Side-chain substitutions in an antibody against GTNG_2792

The target is the UPF0457 protein GTNG_2792 from Geobacillus thermodenitrificans: MMSGIKVEKLNDKLVISWLLSKIEVPISDIVKVTFDDTYGGEEKTAIRIGTPYGATDRLVILTHSNTYILFTTDAISIKNKIFSFINEQLQQK

The starting binder is an antibody Fv with heavy and light variable domains: VH: QVQLVQSGAEVKKPGASVKVSCKASGYTSRDDAIHWVRQAPGQGLEWVGWIDTYSGLTFYAQKFRGRVTMTRDTSISTAYMELSRLRSDDTAVYYCARESLKPGSRSRIRDPWGRGTLVTVSS VL: QAVLTQPPSVSGAPGQRVTISCTGSSSNIGAPNVVHWYQQLPGTAPKLLIYENNKRPSGVPDRFSGSKSGTSASLAITGLQAEDEADYYCQSLVNQGTPGVFGGGTQLTVL

Folding the sequences together gives this model.
Amino acid sequence: MMSGIKVEKLNDKLVISWLLSKIEVPISDIVKVTFDDTYGGEEKTAIRIGTPYGATDRLVILTHSNTYILFTTDAISIKNKIFSFINEQLQQK
Amino acid sequence: QVQLVQSGAEVKKPGASVKVSCKASGYTSRDDAIHWVRQAPGQGLEWVGWIDTYSGLTFYAQKFRGRVTMTRDTSISTAYMELSRLRSDDTAVYYCARESLKPGSRSRIRDPWGRGTLVTVSS
Amino acid sequence: QAVLTQPPSVSGAPGQRVTISCTGSSSNIGAPNVVHWYQQLPGTAPKLLIYENNKRPSGVPDRFSGSKSGTSASLAITGLQAEDEADYYCQSLVNQGTPGVFGGGTQLTVL
Repeated sequence: MMSGIKVEKLNDKLVISWLLSKIEVPISDIVKVTFDDTYGGEEKTAIRIGTPYGATDRLVILTHSNTYILFTTDAISIKNKIFSFINEQLQQK
Repeated sequence: QVQLVQSGAEVKKPGASVKVSCKASGYTSRDDAIHWVRQAPGQGLEWVGWIDTYSGLTFYAQKFRGRVTMTRDTSISTAYMELSRLRSDDTAVYYCARESLKPGSRSRIRDPWGRGTLVTVSS
Repeated sequence: QAVLTQPPSVSGAPGQRVTISCTGSSSNIGAPNVVHWYQQLPGTAPKLLIYENNKRPSGVPDRFSGSKSGTSASLAITGLQAEDEADYYCQSLVNQGTPGVFGGGTQLTVL
């Protein structure tokens, strides 16, 4: 109930949901998905999703357009879902 | 420095399976992955698949889907590639390569590589 | 499916400059994608030579350089030496999770 952040695939988009907000990211625009937040150097301008209070981890999604930092207790599961979506899209092409 | 040590050469008959190991020594990160790339005699490099060594998530090239299984044992820092229903055109050197992130990099790099494991499939 | 095209072979004399091309398309080499280069000495595993188009890992001499323009990438080797005789592969990295498309390889012969 308190996970906060959900990810899903809608067509060719990654949809990141938190509370009432939804962010759509083209899957082809995803450059890296990492736990290490020091890569890329864009942390100052990153779009932060979720609340750091109570989060056990951070997941960094670097795209060609933006950097997203997800504060979550569910980082491994979310990372695995995102990679599954990438794999699904690559196989469809 | 990270080093990748691969298991020894194998000779197999068509229809059999082979399991190649790749043991990492030195520092690793939960953002590391192991790629498997093969090279048939006199040919170029062909990507087989990838395993995220932390989570166990795998991605396989379409050509190998259904015949390849990649696993890992985090307790001994070892990744495995098993290829089943072998045929003569599977004869190749199979390399593992560590994929890691460099600070300031926008991409994942593949360094180092193992020395390769020759798999020979002969009737 | 996208293919990275390299000349099958190139040659040069010691001390000369050679270039190896890697030609693709907007879907693999075009911006914002990156290109890596690998050197494979005879009987050995490939070794990362150039990453992210033009960066050298520690231990790679500065006579090796890379560039990318449009849908093509190029590896340049200056001051050619006998030990540079090897196969060279380009690889395009499109996105995270991309398998990485390899070029067909270029055999460099040092005359």

The site spans a target strand and adjoining loop, from Val31 to Asp37, and a helical face bearing Lys79, Asn80, Phe83, Ile86 and Asn87. Initially, heavy Arg30 and Asp31 lie against target Phe35 and form salt bridges with target Asp57 and Lys79, respectively. CDR-H2 covers the helix, while CDR-H3 and CDR-L3 meet the strand.

Binder residues are marked heavy or light and numbered sequentially along each chain, rather than by an antibody scheme. All structures and outcomes here are computed predictions, with no experiment to confirm them.

1. What happens when heavy Leu101 goes to Trp and heavy Arg106 to Ile, both in CDR-H3? The mutant underperforms the start in silico. The leucine packed against target Lys32, Thr34 and Tyr39, and the arginine paired with target Glu42. Isoleucine cannot keep that salt bridge, but the mutant has no reliable placement, and neither substitution can be blamed alone.

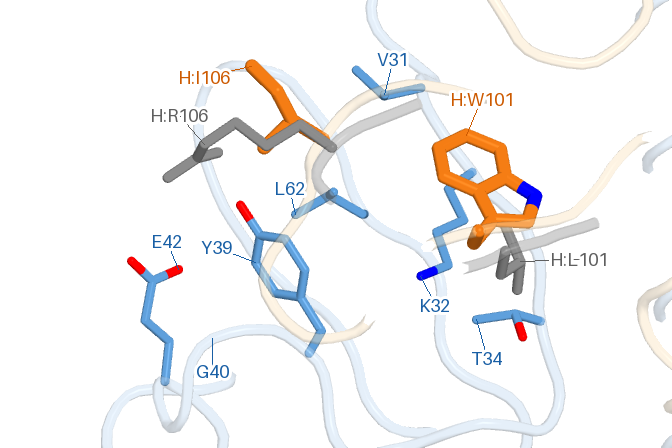
Heavy Leu101 to Trp and Arg106 to Ile, with old side chains gray, new ones orange, and target residues including Lys32, Tyr39 and Glu42 blue. The close-ups each come from a single predicted structure, whose polar contacts are dashed; the text follows the consensus of the predictions, so the two can differ.

2. How does the start respond to heavy Arg30 to Val in CDR-H1 with heavy Asp52 to Gln in CDR-H2? Predicted affinity falls. The original residues formed salt bridges with target Asp57 and Lys79. Removing both charges is a plausible cause, though the new arrangement is too uncertain to read.

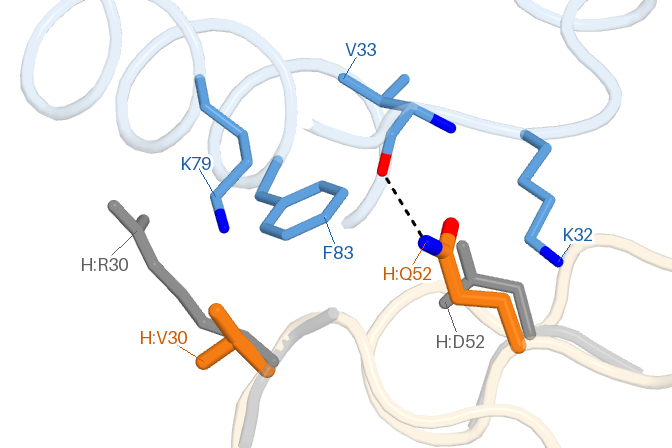
Heavy Arg30 to Val and Asp52 to Gln, with target Lys79 and Phe83 and the old binder laid onto the new pose.

3. What does heavy Arg106 to Lys do alone? Predicted affinity decreases from the start. Lysine keeps the charge that paired with target Glu42, so charge alone appears insufficient here. No dependable pose emerges to explain more.

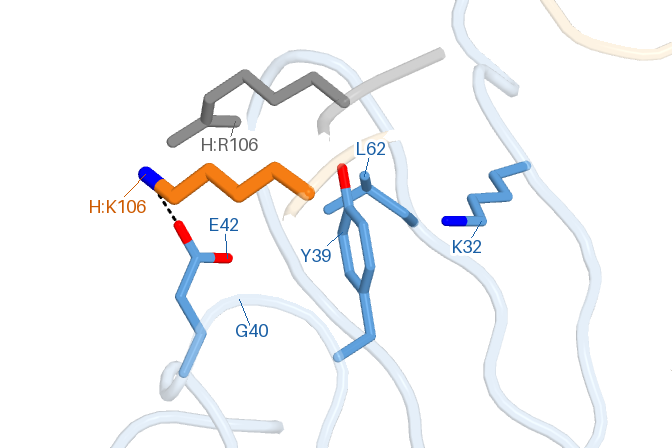
Heavy Arg106 to Lys, with target Tyr39, Glu42 and Leu62.

4. What follows from heavy Asp31 to Lys in CDR-H1? It is expected to hurt relative to the start. The aspartate hydrogen-bonded to the backbone of target Phe35 and Asp36 and paired with target Lys79. Reversing the charge could turn attraction into repulsion, although the new contacts are unresolved.

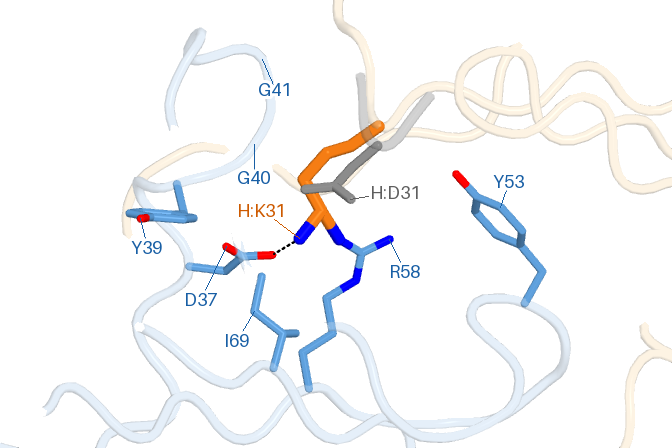
Heavy Asp31 to Lys, with target Asp37, Tyr39 and Arg58 and the old binder laid onto the new pose.

5. How do heavy Ser55 to Gln in CDR-H2 and heavy Pro103 to Val in CDR-H3 fare? Together they underperform the start in silico. The serine hydrogen-bonded to target Asn80, and the proline grazed target Tyr39. A longer polar side chain or a looser loop might disturb the fit, but there is no trustworthy pose to decide.

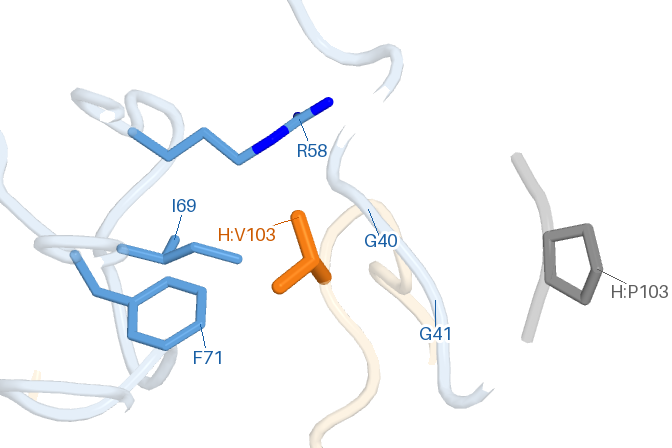
Heavy Pro103 to Val, with target Gly40, Arg58 and Phe71 and the old binder laid onto the new pose.

6. What about heavy Lys102 to Tyr in CDR-H3 with light Asn95 to His in CDR-L3? Predicted affinity is about unchanged, and the start is retained. The tyrosine finds no lasting partner. The histidine turns glancing contacts into hydrogen bonds to the backbone of target Ser28 and Ile30, and packs against target Ile86. Packing lost at target Asn80 and Tyr39 may offset this.

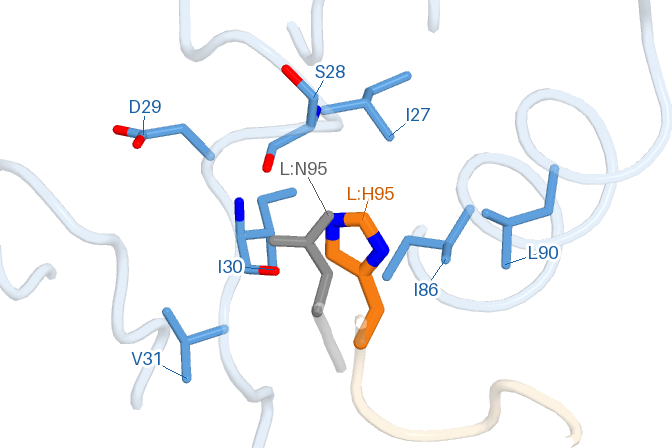
Light Asn95 to His, with target Ser28, Ile30 and Ile86.

7. What comes of heavy Leu57 to Phe in CDR-H2 with heavy Leu101 to Trp? Predicted affinity rises, making this the best design so far, and both substitutions carry forward. The phenylalanine keeps contact with target Asn80 and Phe83 and adds Ser84, while the tryptophan retains target Lys32 and Tyr39 but loses Thr34. A broad ring may cover the helix better than leucine does, though the two effects are not separated.

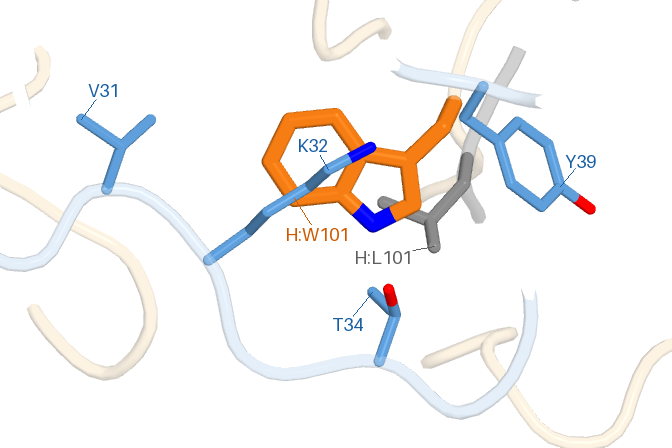
Heavy Leu101 to Trp, with target Lys32, Thr34 and Tyr39.

8. How does this design take heavy Arg106 to Tyr and heavy Arg108 to Leu in CDR-H3? The pair is expected to hurt. The tyrosine replaces the salt bridge to target Glu42 with packing and hydrogen bonds to the target backbone, and the leucine newly reaches target Lys32. The binder shifts, and heavy Ser55 loses its bond to target Asn80. The added contacts apparently do not repay those lost.

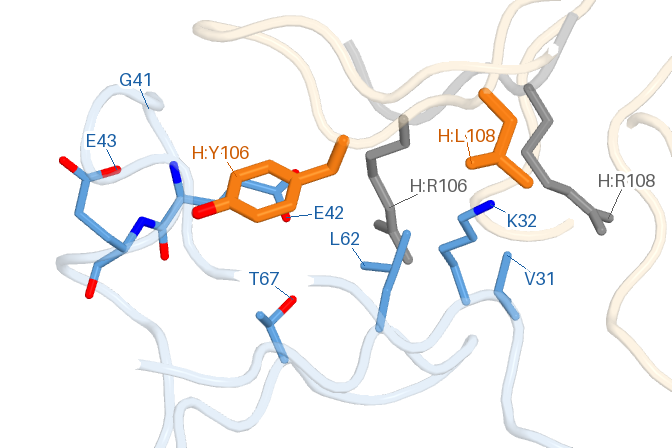
Heavy Arg106 to Tyr and Arg108 to Leu, with target Lys32, Glu42, Glu43 and Leu62.

9. What is the effect of heavy Arg30 to Lys? Predicted affinity holds roughly level, and arginine stays. Lysine still rests on target Phe35 but lacks the salt bridge to target Asp57. A long, positive side chain may suffice, although new contacts elsewhere, including heavy Arg65 with target Gln91, could be compensating.

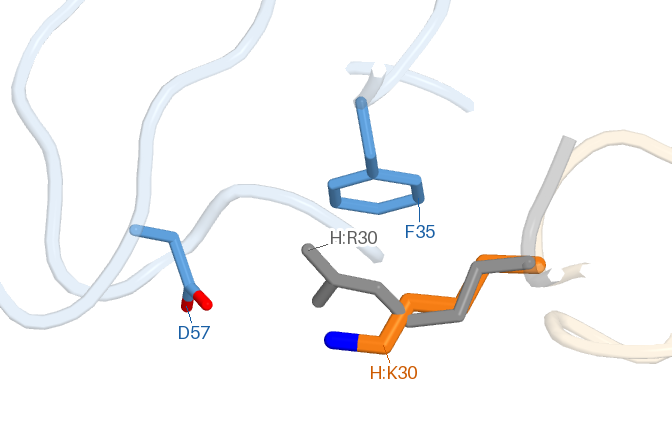
Heavy Arg30 to Lys, with target Phe35 and Asp57.

10. And heavy Arg30 to Val, by itself? Predicted affinity falls far below that of the best design so far, and the binder cannot be placed with confidence. Short, branched and neutral, valine probably supplies neither the reach across target Phe35 nor the attraction to target Asp57.

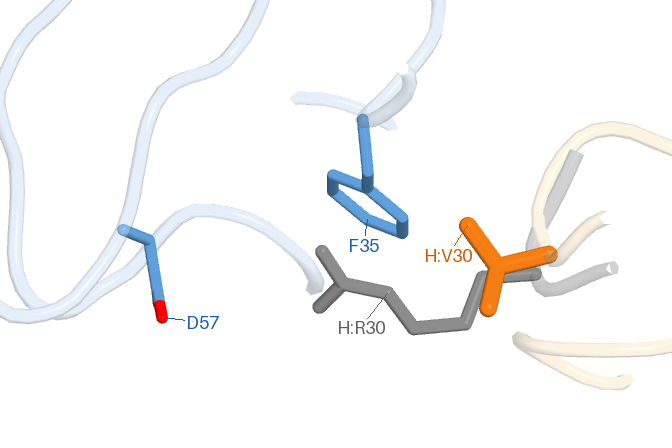
Heavy Arg30 to Val, with target Phe35 and Asp57.

11. How does heavy Asp31 to Lys behave in the best design so far? It underperforms by a wide margin in silico, again without a credible pose. The repeated result suggests that a long, positive side chain is unsuited to the spot between target Lys79 and the backbone of target Phe35.

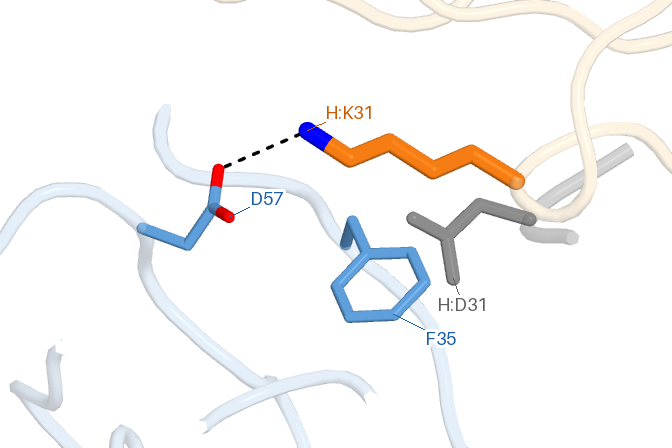
Heavy Asp31 to Lys, with target Phe35 and Asp57 and the old binder laid onto the new pose.

12. What if heavy Arg30 goes to Thr and heavy Asp31 to Asn? Predicted affinity decreases. Threonine only brushes target Phe35, and the salt bridges to target Asp57 and Lys79 both disappear. Asparagine keeps a hydrogen bond to the backbone of target Phe35. Threonine's resemblance to valine makes it a suspect, but this pair cannot establish that.

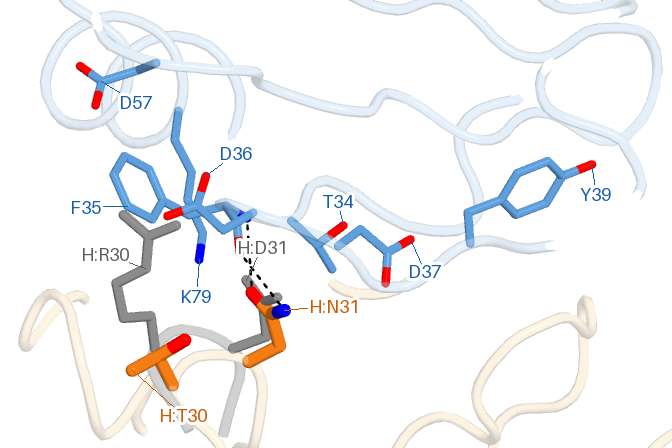
Heavy Arg30 to Thr and Asp31 to Asn, with target Phe35, Asp57 and Lys79.

13. Where does heavy Arg106 to Asn lead? The mutant outperforms the best design so far in silico and replaces it. Asparagine gives up the salt bridge to target Glu42 and a bond to the backbone of target Thr63, stays against target Leu62, and hydrogen-bonds to target Lys32. A compact, neutral amide may sit more comfortably near that lysine than another positive charge does.

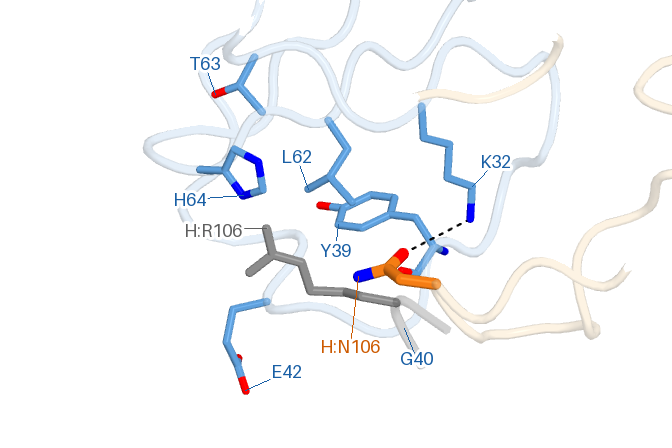
Heavy Arg106 to Asn, with target Lys32, Glu42, Leu62 and Thr63.

14. What results from heavy Ser105 to Gly in CDR-H3 with light Pro32 to Arg in CDR-L1? Predicted affinity falls. The glycine adds a backbone hydrogen bond to target Tyr39, and the arginine pairs with target Asp29 and packs against His64, which the proline only skimmed. However, heavy Asp52 loses its salt bridge to target Lys79, and heavy Asp31 its packing on target Phe35. These losses, or glycine's flexibility, may outweigh the gains.

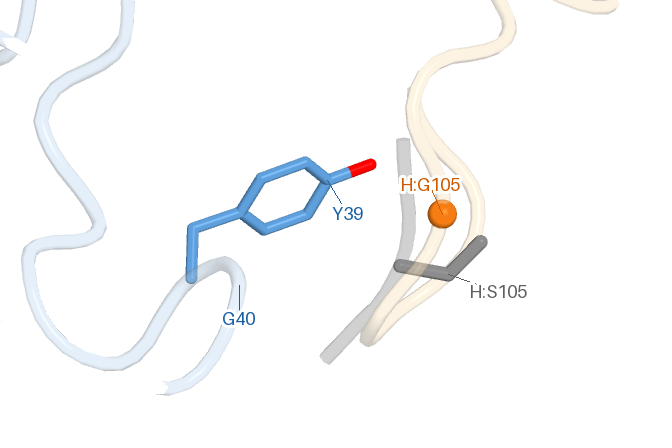
Heavy Ser105 to Gly, with target Tyr39 and Gly40.

15. How do heavy Trp101 to Gly and light Asn95 to Met compare with the best design so far? They are expected to hurt. Glycine leaves only a backbone hydrogen bond to target Thr34 where the ring covered target Lys32 and Thr34. Methionine packs against target Val31 and Ile86 but drops the bond to the backbone of target Ile30. Either loss could matter.

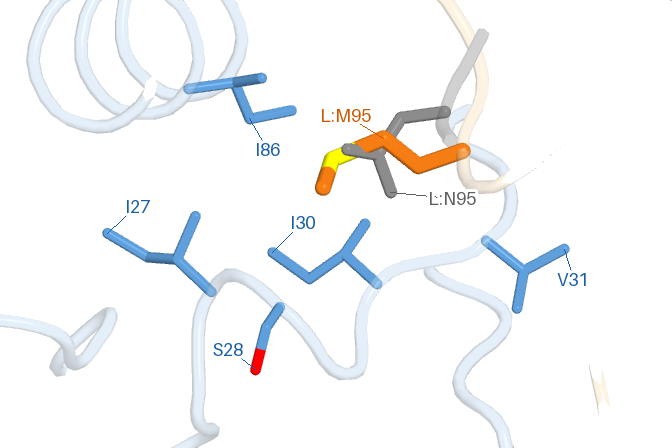
Light Asn95 to Met, with target Ile30, Val31 and Ile86.

16. What do heavy Arg108 to Ile and light Gly97 to Phe do together? Predicted affinity increases slightly, and both are kept. The isoleucine makes no persistent contact, where the arginine made little. In CDR-L3, the glycine scarcely reached target Asn87, whereas the ring lies against target Ile30, Lys32, Phe83 and Ile86. Covering this largely hydrophobic patch between strand and helix plausibly helps, but the pose also shifts and neither substitution is tested alone.

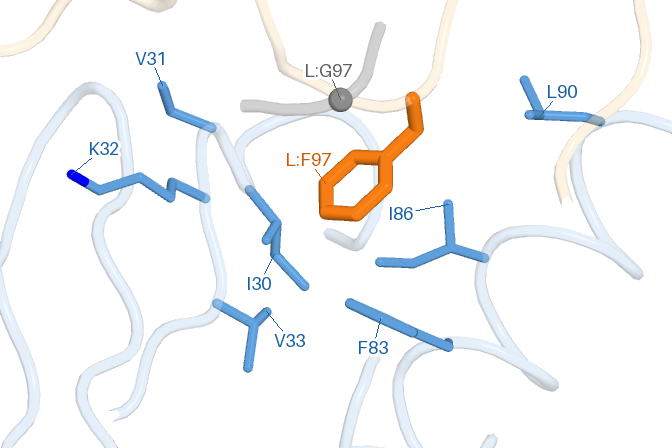
Light Gly97 to Phe, with target Ile30, Lys32, Phe83 and Ile86 and the old binder laid onto the new pose.

17. What happens with heavy Arg30 to His and heavy Asn106 to Tyr? The mutant slightly underperforms in silico. Histidine trades the contacts with target Phe35 and Asp57 for a backbone hydrogen bond to target Thr34, and tyrosine only grazes target Leu62, where asparagine packed. New contacts, such as heavy Ser29 with target Asp37, may soften the loss.

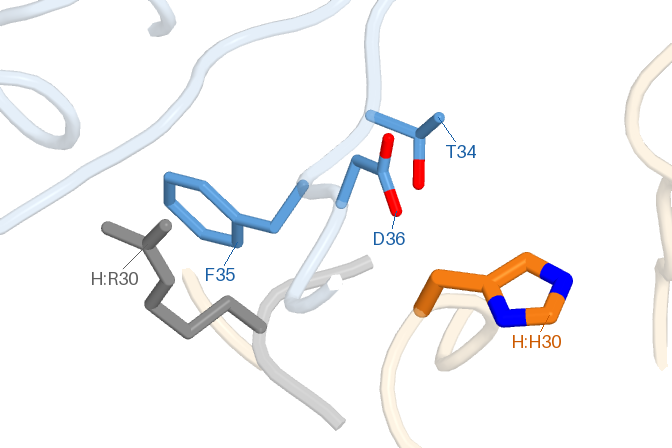
Heavy Arg30 to His, with target Thr34, Phe35 and Asp36 and the old binder laid onto the new pose.

18. How does CDR-L3 respond to light Val94 to Phe and light Gln96 to Ala? Predicted affinity decreases. The phenylalanine engages target His64 more fully, and the alanine preserves the backbone pairing with target Val31. Gone are glutamine's packing on target Lys32 and its bond to the backbone of target Val33, which may be the greater cost. Heavy Phe59 also leaves target Phe83.

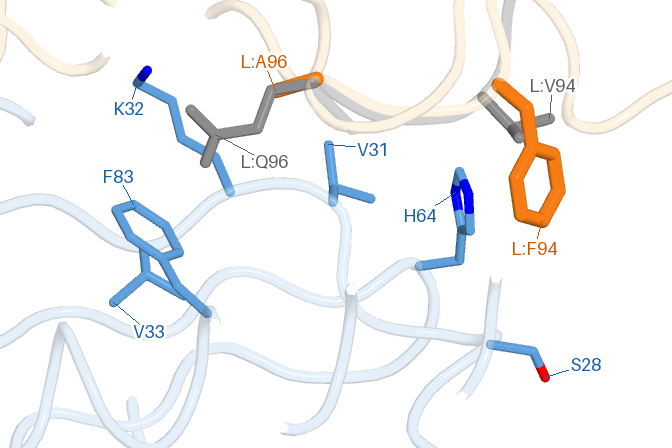
Light Val94 to Phe and Gln96 to Ala, with target Val31, Lys32, Val33 and His64.

19. What comes of pairing heavy Asp31 to Asn with light Pro32 to Arg? Predicted affinity rises, and both are adopted. Asparagine loses the salt bridge to target Lys79 and some hydrogen bonding, but still packs on target Thr34 and Phe35 and bonds to the latter's backbone. Arginine stays against target His64 and adds a salt bridge to target Asp29, a possible source of the gain. Each appeared with a different partner in mutant 12 or 14, so a pair's result is no verdict on its members.

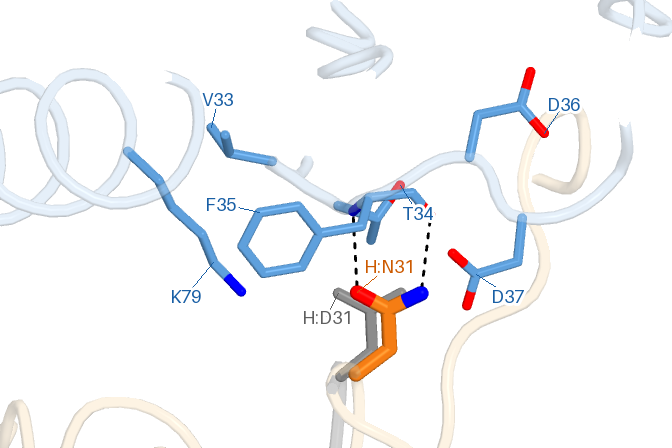
Heavy Asp31 to Asn, with target Thr34, Phe35 and Lys79.

Mutant 19 is the best design overall: VH: QVQLVQSGAEVKKPGASVKVSCKASGYTSRNDAIHWVRQAPGQGLEWVGWIDTYSGFTFYAQKFRGRVTMTRDTSISTAYMELSRLRSDDTAVYYCARESWKPGSNSIIRDPWGRGTLVTVSS VL: QAVLTQPPSVSGAPGQRVTISCTGSSSNIGARNVVHWYQQLPGTAPKLLIYENNKRPSGVPDRFSGSKSGTSASLAITGLQAEDEADYYCQSLVNQFTPGVFGGGTQLTVL

It carries heavy Asn31, Phe57, Trp101, Asn106 and Ile108, with light Arg32 and Phe97. It far outperforms the start in silico, and its interface is predicted with moderate confidence.

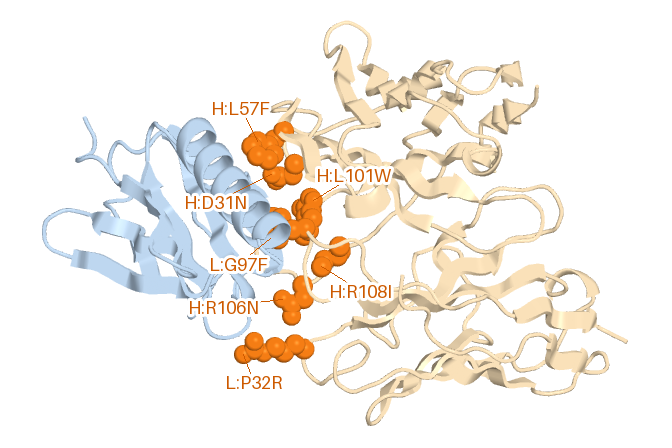
The final complex, with the target pale blue, the binder pale orange and side chains that differ from the start as orange spheres.

Beside target Phe35, the predictions favor a long, positive side chain at heavy position 30, either Arg or Lys, followed by a compact hydrogen-bonding Asp or Asn at heavy 31. On the helix, they favor aromatic cover of target Phe83 by heavy Trp50, Phe57 and Phe59 and light Phe97, with heavy Asp52 and Ser55 as polar partners for target Lys79 and Asn80. Along the strand, the preferred design places heavy Trp101 and light Gln96 against target Lys32, with light Arg32 at nearby target Asp29. Much of this rests on paired substitutions or modelled contacts alone. Heavy Asn106 is the only gain isolated by a single substitution, although it has no steady contact in the final complex.

The clearest things to avoid, by these predictions, are Val at heavy 30 and Lys at heavy 31 or 106. Paired mutants also caution against trimming heavy 101 or 105 to Gly or light 96 to Ala, and against Tyr at heavy 106. An added contact is best judged together with whatever the rest of the interface gives up.